Nanobody mutations against a Clostridium helix-turn-helix domain protein

A phenylalanine, lying on a helix about a turn from a leucine and a tyrosine, marked the site where two loops of a nanobody (VHH) met its target, the helix-turn-helix conjugative transposon-like domain-containing protein from Clostridium.

The target sequence, possibly a single domain of the protein, was: MLKSAKQELQRVVELAKKGDEKAKENIMLRFKPFVKLYVQAVSPVTRHENDLIKVGMLAVLNAIQSYDINKNNFVEYVEGLIKNSFKHAMEK

The starting nanobody was: QVQLQESGGGLVQAGGSLRLSCAASGNTSGINLNGWYRQAPGKEREFVAGIAGSRTNYADSVKGRFTISRDNAKNTVYLQMNSLKPEDTAVYYCAAYSGDEVRLYWGQGTQVTVSS

Backbone model:
């Protein structure tokens, strides 16, 4: 079950790395609920929610390009980048 | 697959307290982010509280009155609600994000009614 879903996600990531726009959109849509919930869980100011969501979604796009399948699984990698992007953004 | 079951809702007088629970079952090992939301009649669902690891956050309207916590051994998230006001009347929903599935799960909701 979980292995099948991970294999499917990895295939979509490979397409996205090659420039497939539908694959990029698929990945962005999969992670948007996480980004939104994480912003709400860690942000002290709700009026900046949309800006922080944009920061997190840019981190997803960056993760697609920088992901190395030999080092980490994609989900752990992208979640780490999202969390780090919020740390940086909230320091301002 | 994850199933979420809220409990602990009910009728309480203003100034009172309730503790909501959200028990997760099924394939729960990947849950790394939890939250509580509420929806009052005629209003949109709004964020109440969230927990990610040791970090917690609250909507301004509940800060100082509500506390979110998580018992990892029981796969259960709690919302302690103190100093309740009629404005807290809503259906409360728990949410859980599974990183393993890249999927957000919702409970069915529990009614909280605060009478004056």

All structures and binding effects described here were computed, and none was tested by experiment. Residues were numbered sequentially along each chain, without an antibody numbering scheme.

That phenylalanine was target F34. In the starting model, binder L33 in CDR1 rested against target F34, L37 and Y38, and binder N32 hydrogen-bonded to target E79. From CDR3, Y97 met target F34 and E79, V102 lay against target R30, F31 and V75, and L104 covered target P33. From CDR2, A52, R55 and N57 followed the target from Y38 to S43, while framework residues Y37 and F47 met target Q40. Each trial added one mutation to the incumbent, the best design up to that point.

Trial 1 introduced G99D into CDR3, which was predicted to improve binding greatly. The glycine had only grazed target V75 and E79. The aspartate sat near the like charge of target E79, normally a liability, and binder Y97 lost its hydrogen bond to that glutamate. However, binder D100 gained a salt bridge to target K6, and binder V102 reached target L9. The benefit may therefore have been indirect, with aspartate favoring a loop shape that placed its neighbors well. G99D was carried forward.

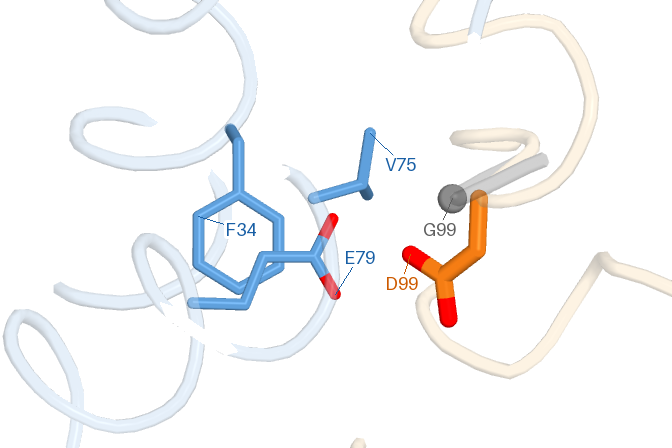
G99D is shown with the old residue in gray, the new side chain in orange, and target F34, V75 and E79 in blue. Only one of the repeated predictions is pictured each time, with dashes for its possible hydrogen bonds; the text counts only contacts that most of the models share.

For the A52I variant in trial 2, the modeled interface bound worse. This CDR2 position leaned on target Y38 as either alanine or isoleucine, so the extra bulk found no new partner, while binder V102 lost touch with target L9. The larger side chain may have nudged the nanobody out of position. Alanine was retained.

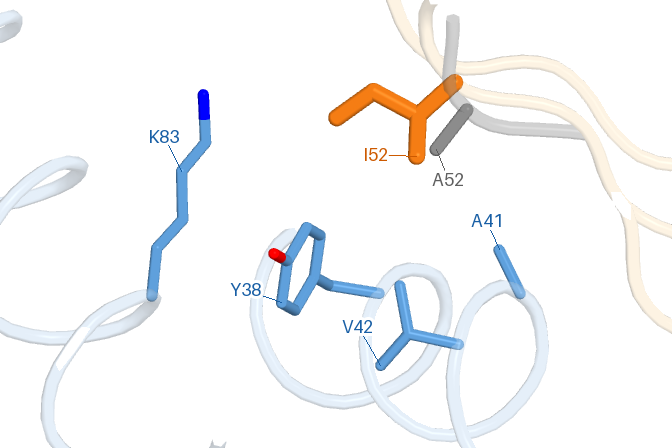
A52I is shown beside target Y38, A41, V42 and K83.

In trial 3, G35F seemed to leave predicted affinity far lower. The CDR1 glycine had made only marginal contact with target L37, and the phenylalanine variant could not be placed reliably on the target. A glycine with little contact does not necessarily mark an empty pocket, and here there was probably no room for a ring. The incumbent stood.

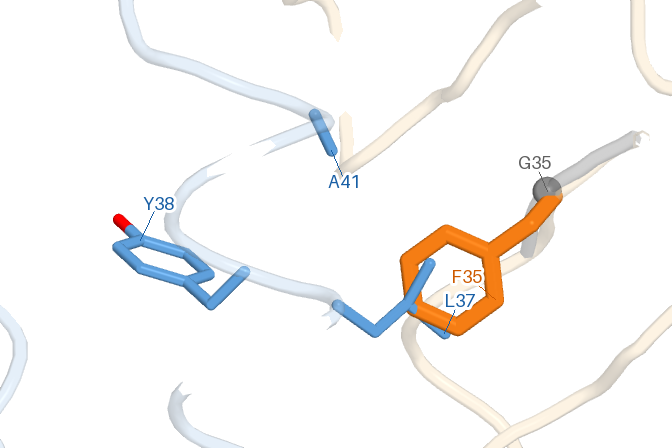
G35F is laid onto the incumbent's pose, near target L37, Y38 and A41.

Where V102S was made, in trial 4, computed affinity fell sharply. The CDR3 valine had nestled among target L9, R30, F31 and V75, whereas the serine variant had no dependable bound arrangement. Serine is smaller and brings a hydroxyl that is costly to bury, so it likely suited this largely nonpolar patch poorly. Valine stayed.

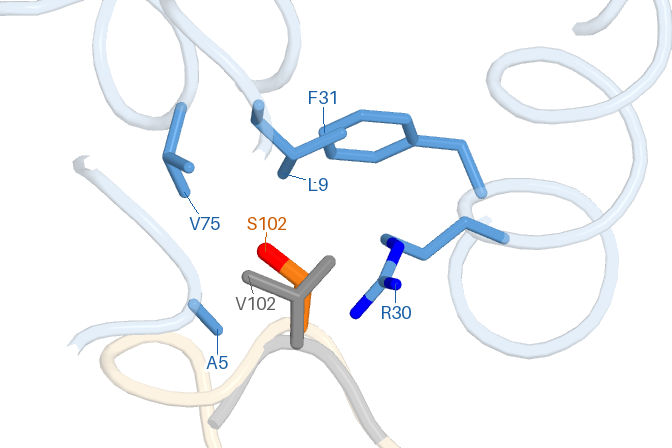
V102S is overlaid on the incumbent's pose, among target A5, L9, R30, F31 and V75.

The L33F variant of trial 5, set against the incumbent, was predicted to be a much weaker binder. Leucine had spanned target F34, L37 and Y38 from CDR1, but with phenylalanine the position of the nanobody became uncertain. Both side chains are hydrophobic, which suggested that size and shape also mattered at the center of the site. The mutation was dropped.

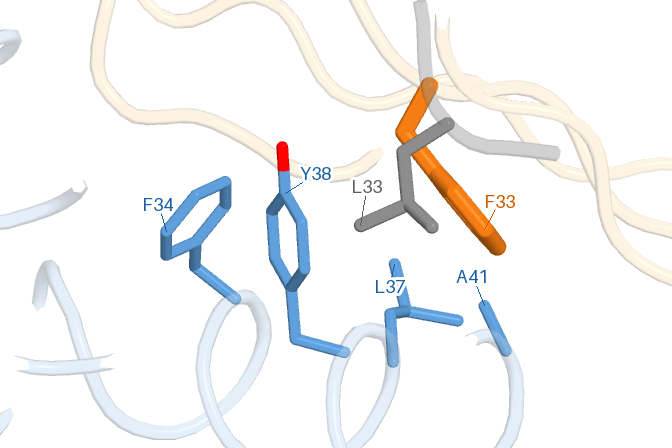
L33F is shown with target F34, L37, Y38 and A41.

When introduced in trial 6, N34Y improved predicted binding. This CDR1 residue only brushed target L37 before and after, so its own contacts did not explain the gain. Elsewhere, binder Y97 acquired a hydrogen bond to the backbone of target R30, and binder V102 came away from target V75. The tyrosine may have acted by adjusting how CDR3 sat. G99D+N34Y became the incumbent.

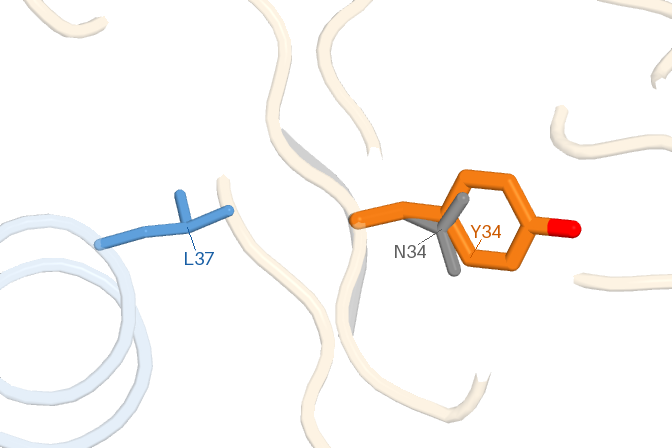
N34Y is shown next to target L37.

With R55V in trial 7, the interface was computed to bind worse. In the incumbent, this CDR2 arginine both lay against target V42 and hydrogen-bonded to its backbone. Valine preserved the nonpolar contact, but its side chain cannot donate a hydrogen bond, and losing that bond plausibly accounted for the decline. Arginine was kept.

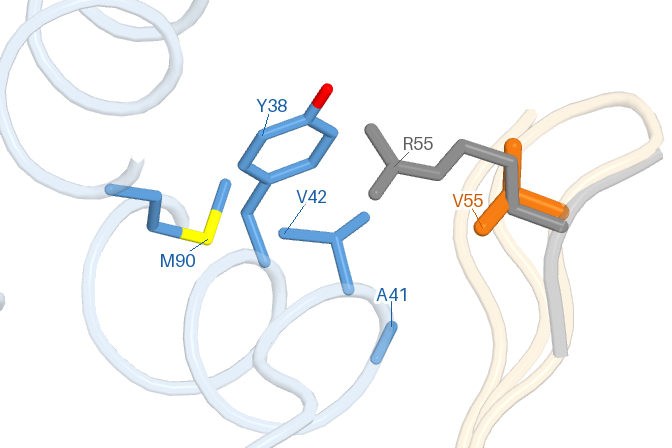
R55V is shown with target Y38, A41, V42 and M90.

G50R, in trial 8, appeared to leave modeled affinity much lower. Glycine at this CDR2 position had just skimmed target A41, and no trustworthy complex emerged with arginine. A long, charged side chain probably could not be accommodated where the target helix passed close to the nanobody. The incumbent was unchanged.

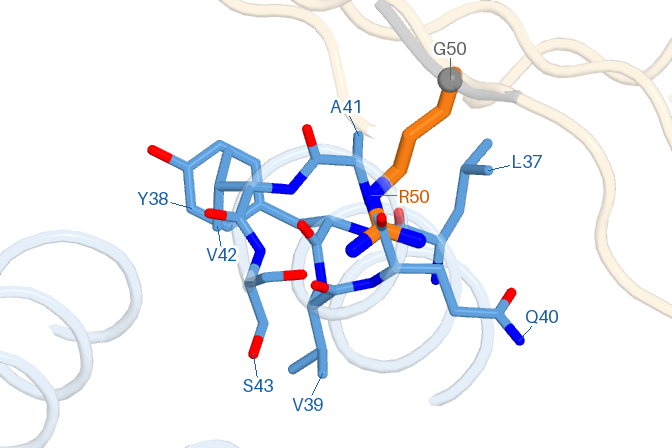
G50R is superimposed on the incumbent's pose, along target L37 through S43.

Where trial 9 made N57V, expected affinity dropped steeply. The CDR2 asparagine had hydrogen-bonded to the backbone of target Q40 and S43 while resting on A41. The valine variant gave no reliable binding geometry. An amide side chain can satisfy backbone groups left exposed at the end of a helix, a role that valine presumably could not fill. Asparagine remained.

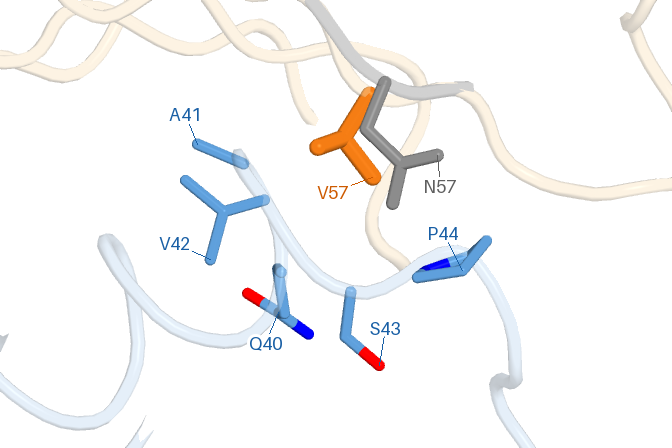
N57V is laid onto the incumbent's pose, beside target Q40 through P44.

Compared with the incumbent, the D99Y variant of trial 10 was a far weaker binder by prediction. Tyrosine removed the like-charge pairing and settled against target F34 and E79, and binder V102 regained target V75. At the same time, binder R55 and Y97 lost their hydrogen bonds to the backbone of target V42 and R30, respectively, and binder Y97 left target P33. Attractive local contacts apparently did not repay the disturbance elsewhere. Aspartate was retained.

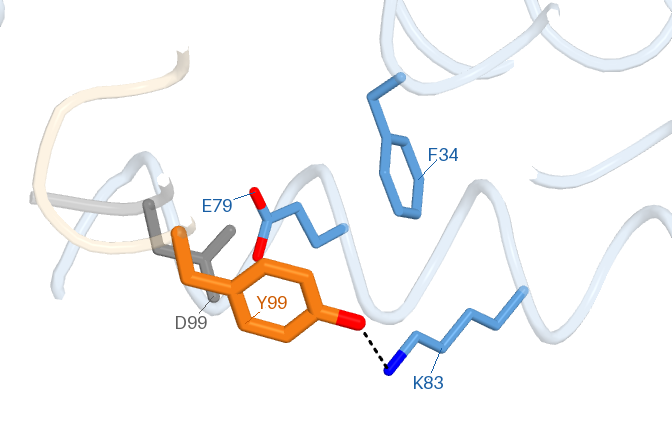
D99Y is shown near target F34, E79 and K83.

Introducing G50N in trial 11 severely impaired predicted binding. The glycine's faint contact with target A41 gave way to a complex too uncertain to interpret. Asparagine is neutral and much shorter than arginine, so lack of space now looked a likelier explanation than charge. Glycine stayed.

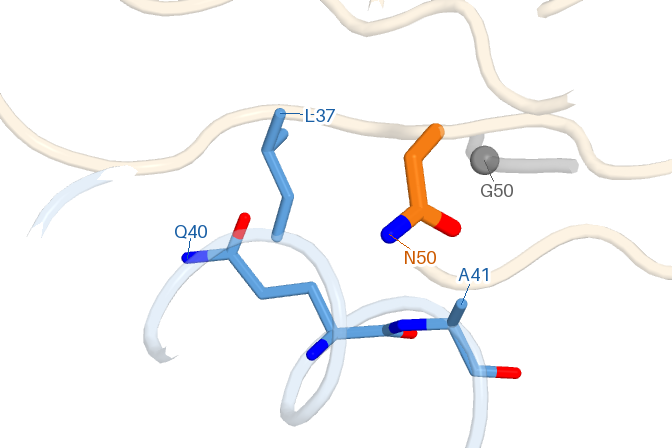
G50N is shown with target L37, Q40 and A41.

For L33D, in trial 12, the modeled interface bound far worse. The variant had no well-defined placement, and aspartate would have put a charge where leucine had covered target F34, L37 and Y38. Together with L33F, this implied a need for both nonpolar character and a leucine-like shape. The mutation was not kept.

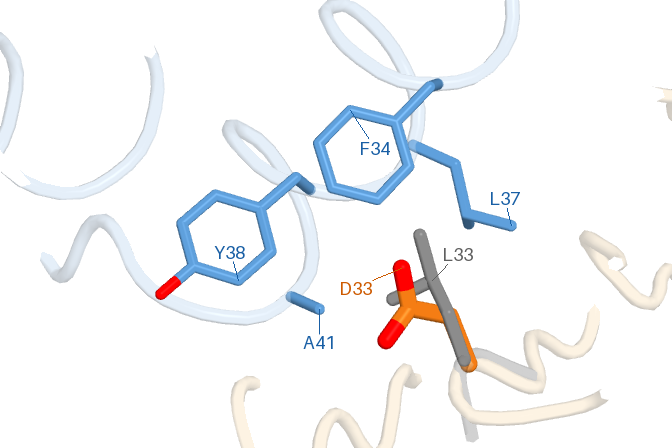
L33D is overlaid on the incumbent's pose, facing target F34, L37, Y38 and A41.

In trial 13, A52M seemed to leave computed affinity far lower. Alanine had touched only target Y38, while methionine also reached F34 and K83. In CDR3, however, D100 exchanged its salt bridge with target K6 for contact with target L2, and V102 lost target L9. As with isoleucine, added bulk here appeared to displace contacts across the interface. The incumbent held.

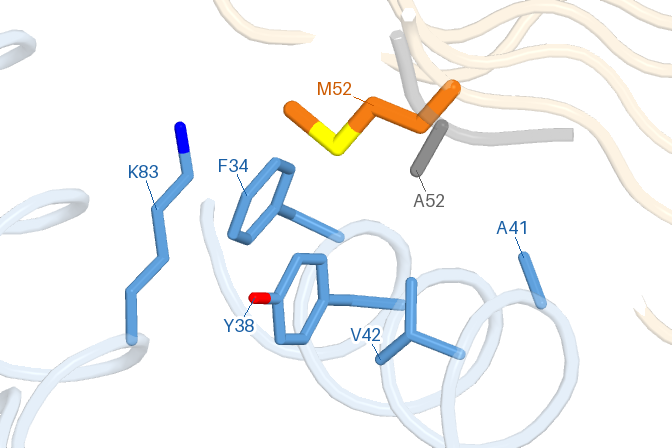
A52M is shown among target F34, Y38, A41, V42 and K83.

With G50Y made in trial 14, the nanobody's predicted affinity fell a long way. Tyrosine might in principle have enlarged the glycine's slight contact with target A41, but the variant yielded no convincing complex. The ring most likely obstructed the approach of the helix. The mutation was set aside.

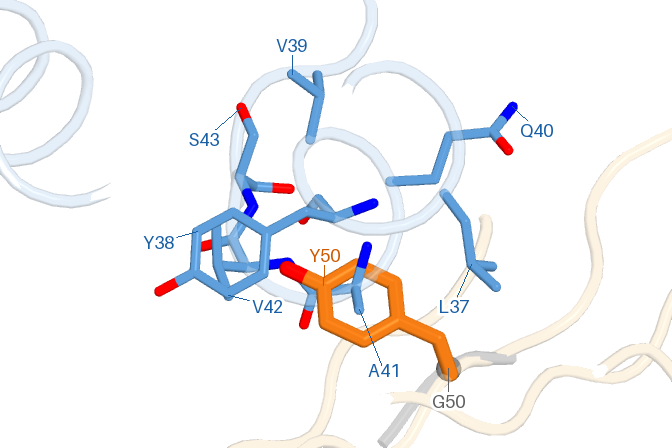
G50Y is superimposed on the incumbent's pose, with target L37 through S43.

Trial 15's G50L variant, set against the incumbent, was expected to be a much weaker binder. Leucine was a reasonable chemical match for target A41, which glycine had scarcely reached, yet the binding mode was again unresolved. Charged, polar, aromatic and aliphatic replacements had all fared alike, pointing to a need for glycine's small size or its backbone freedom. Glycine was kept.

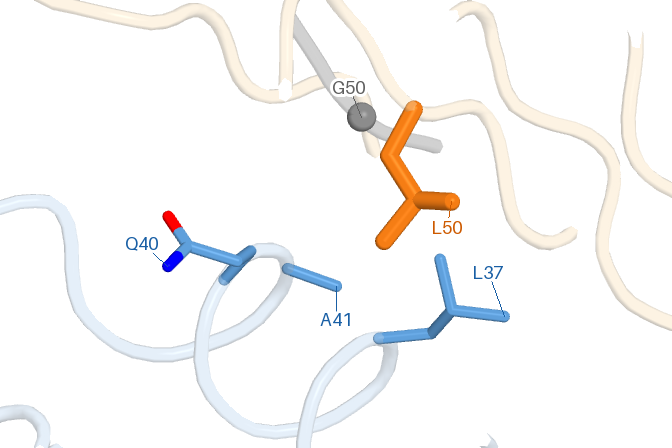
G50L is shown beside target L37, Q40 and A41.

When introduced in trial 16, the reversion D99G greatly impaired computed binding. It removed the negative charge near target E79, but left no reliably positioned complex. This supported the idea that aspartate helped organize CDR3. Because the variant differed from the starting nanobody only by N34Y, the benefit of that tyrosine may also have depended on binder D99. The incumbent kept both.

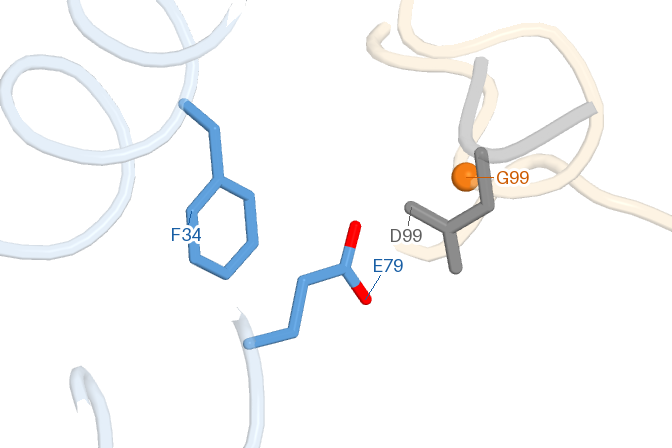
D99G is shown with target F34 and E79.

For the Y97W variant in trial 17, the interface was predicted to bind better. The CDR3 tyrosine had lain against target P33 and F34 and hydrogen-bonded to the backbone of target R30. Tryptophan instead met target F31 and F34 and hydrogen-bonded to target E79, while binder V102 recovered target V75. The broad indole ring probably suited the paired phenylalanines, with its NH able to serve the nearby carboxylate. Y97W joined the incumbent.

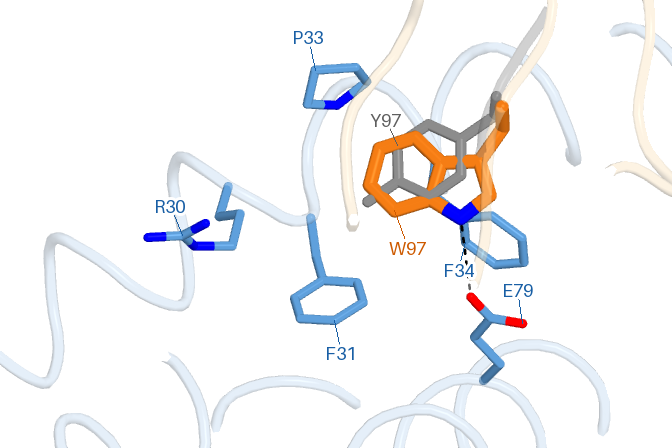
Y97W is shown among target R30, F31, P33, F34 and E79.

G35R, in trial 18, appeared to leave predicted affinity much lower. Glycine had lightly touched target L37, and the arginine variant could not be positioned with any certainty. Since phenylalanine had behaved similarly, crowding seemed a more likely cause than charge alone, although small replacements were not tried. The mutation was discarded.

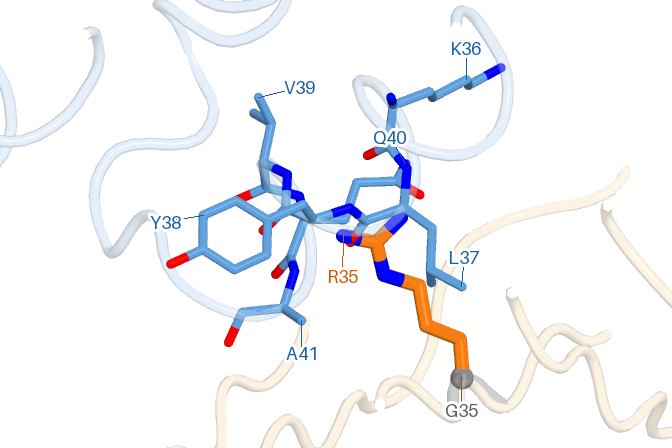
G35R is laid onto the incumbent's pose, along target K36 through A41.

The best design overall was N34Y+Y97W+G99D. It was predicted to bind far better than the starting nanobody, and its interface was modeled with confidence.

Its sequence was: QVQLQESGGGLVQAGGSLRLSCAASGNTSGINLYGWYRQAPGKEREFVAGIAGSRTNYADSVKGRFTISRDNAKNTVYLQMNSLKPEDTAVYYCAAWSDDEVRLYWGQGTQVTVSS

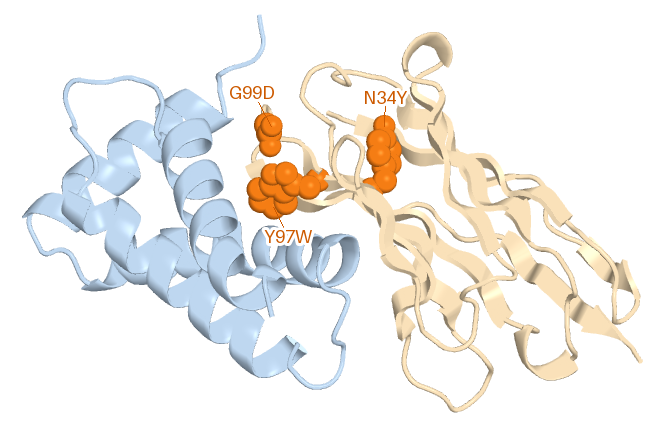
The whole final complex is shown with the target in pale blue, the binder in pale orange, and the side chains of N34Y+Y97W+G99D as orange spheres.

The predictions favored a binder that covered the nonpolar surface around target F34 with closely fitted side chains. These were leucine at binder position 33 against target F34, L37 and Y38, tryptophan at 97 against target F31 and F34, and valine at 102 against target A5, R30, F31 and V75. Polar contacts surrounded this core: binder N57 bonded to the backbone at the helix end, binder W97 to target E79, and binder D100 to target K6. Arginine was preferred to valine at binder position 55, although its hydrogen bond was absent from the final model. Binder D99 and Y34 were favored too, seemingly for their influence on CDR3. Binder Y37, F47, D100 and L104 all made contacts but were never varied, so their ideal side chains remained unknown.

The predictions disfavored replacing glycine at binder position 50, adding bulk at 35 or 52, placing a ring or a charge at 33, putting a small polar residue at 102, and exchanging the amide at 57 for a nonpolar group. They also argued against removing binder D99 merely because it lay near a like charge. This target appeared to want small residues where its helix came close, and it did not reward new contacts that cost the binder hydrogen bonds or a salt bridge elsewhere, as those of D99Y and A52M did.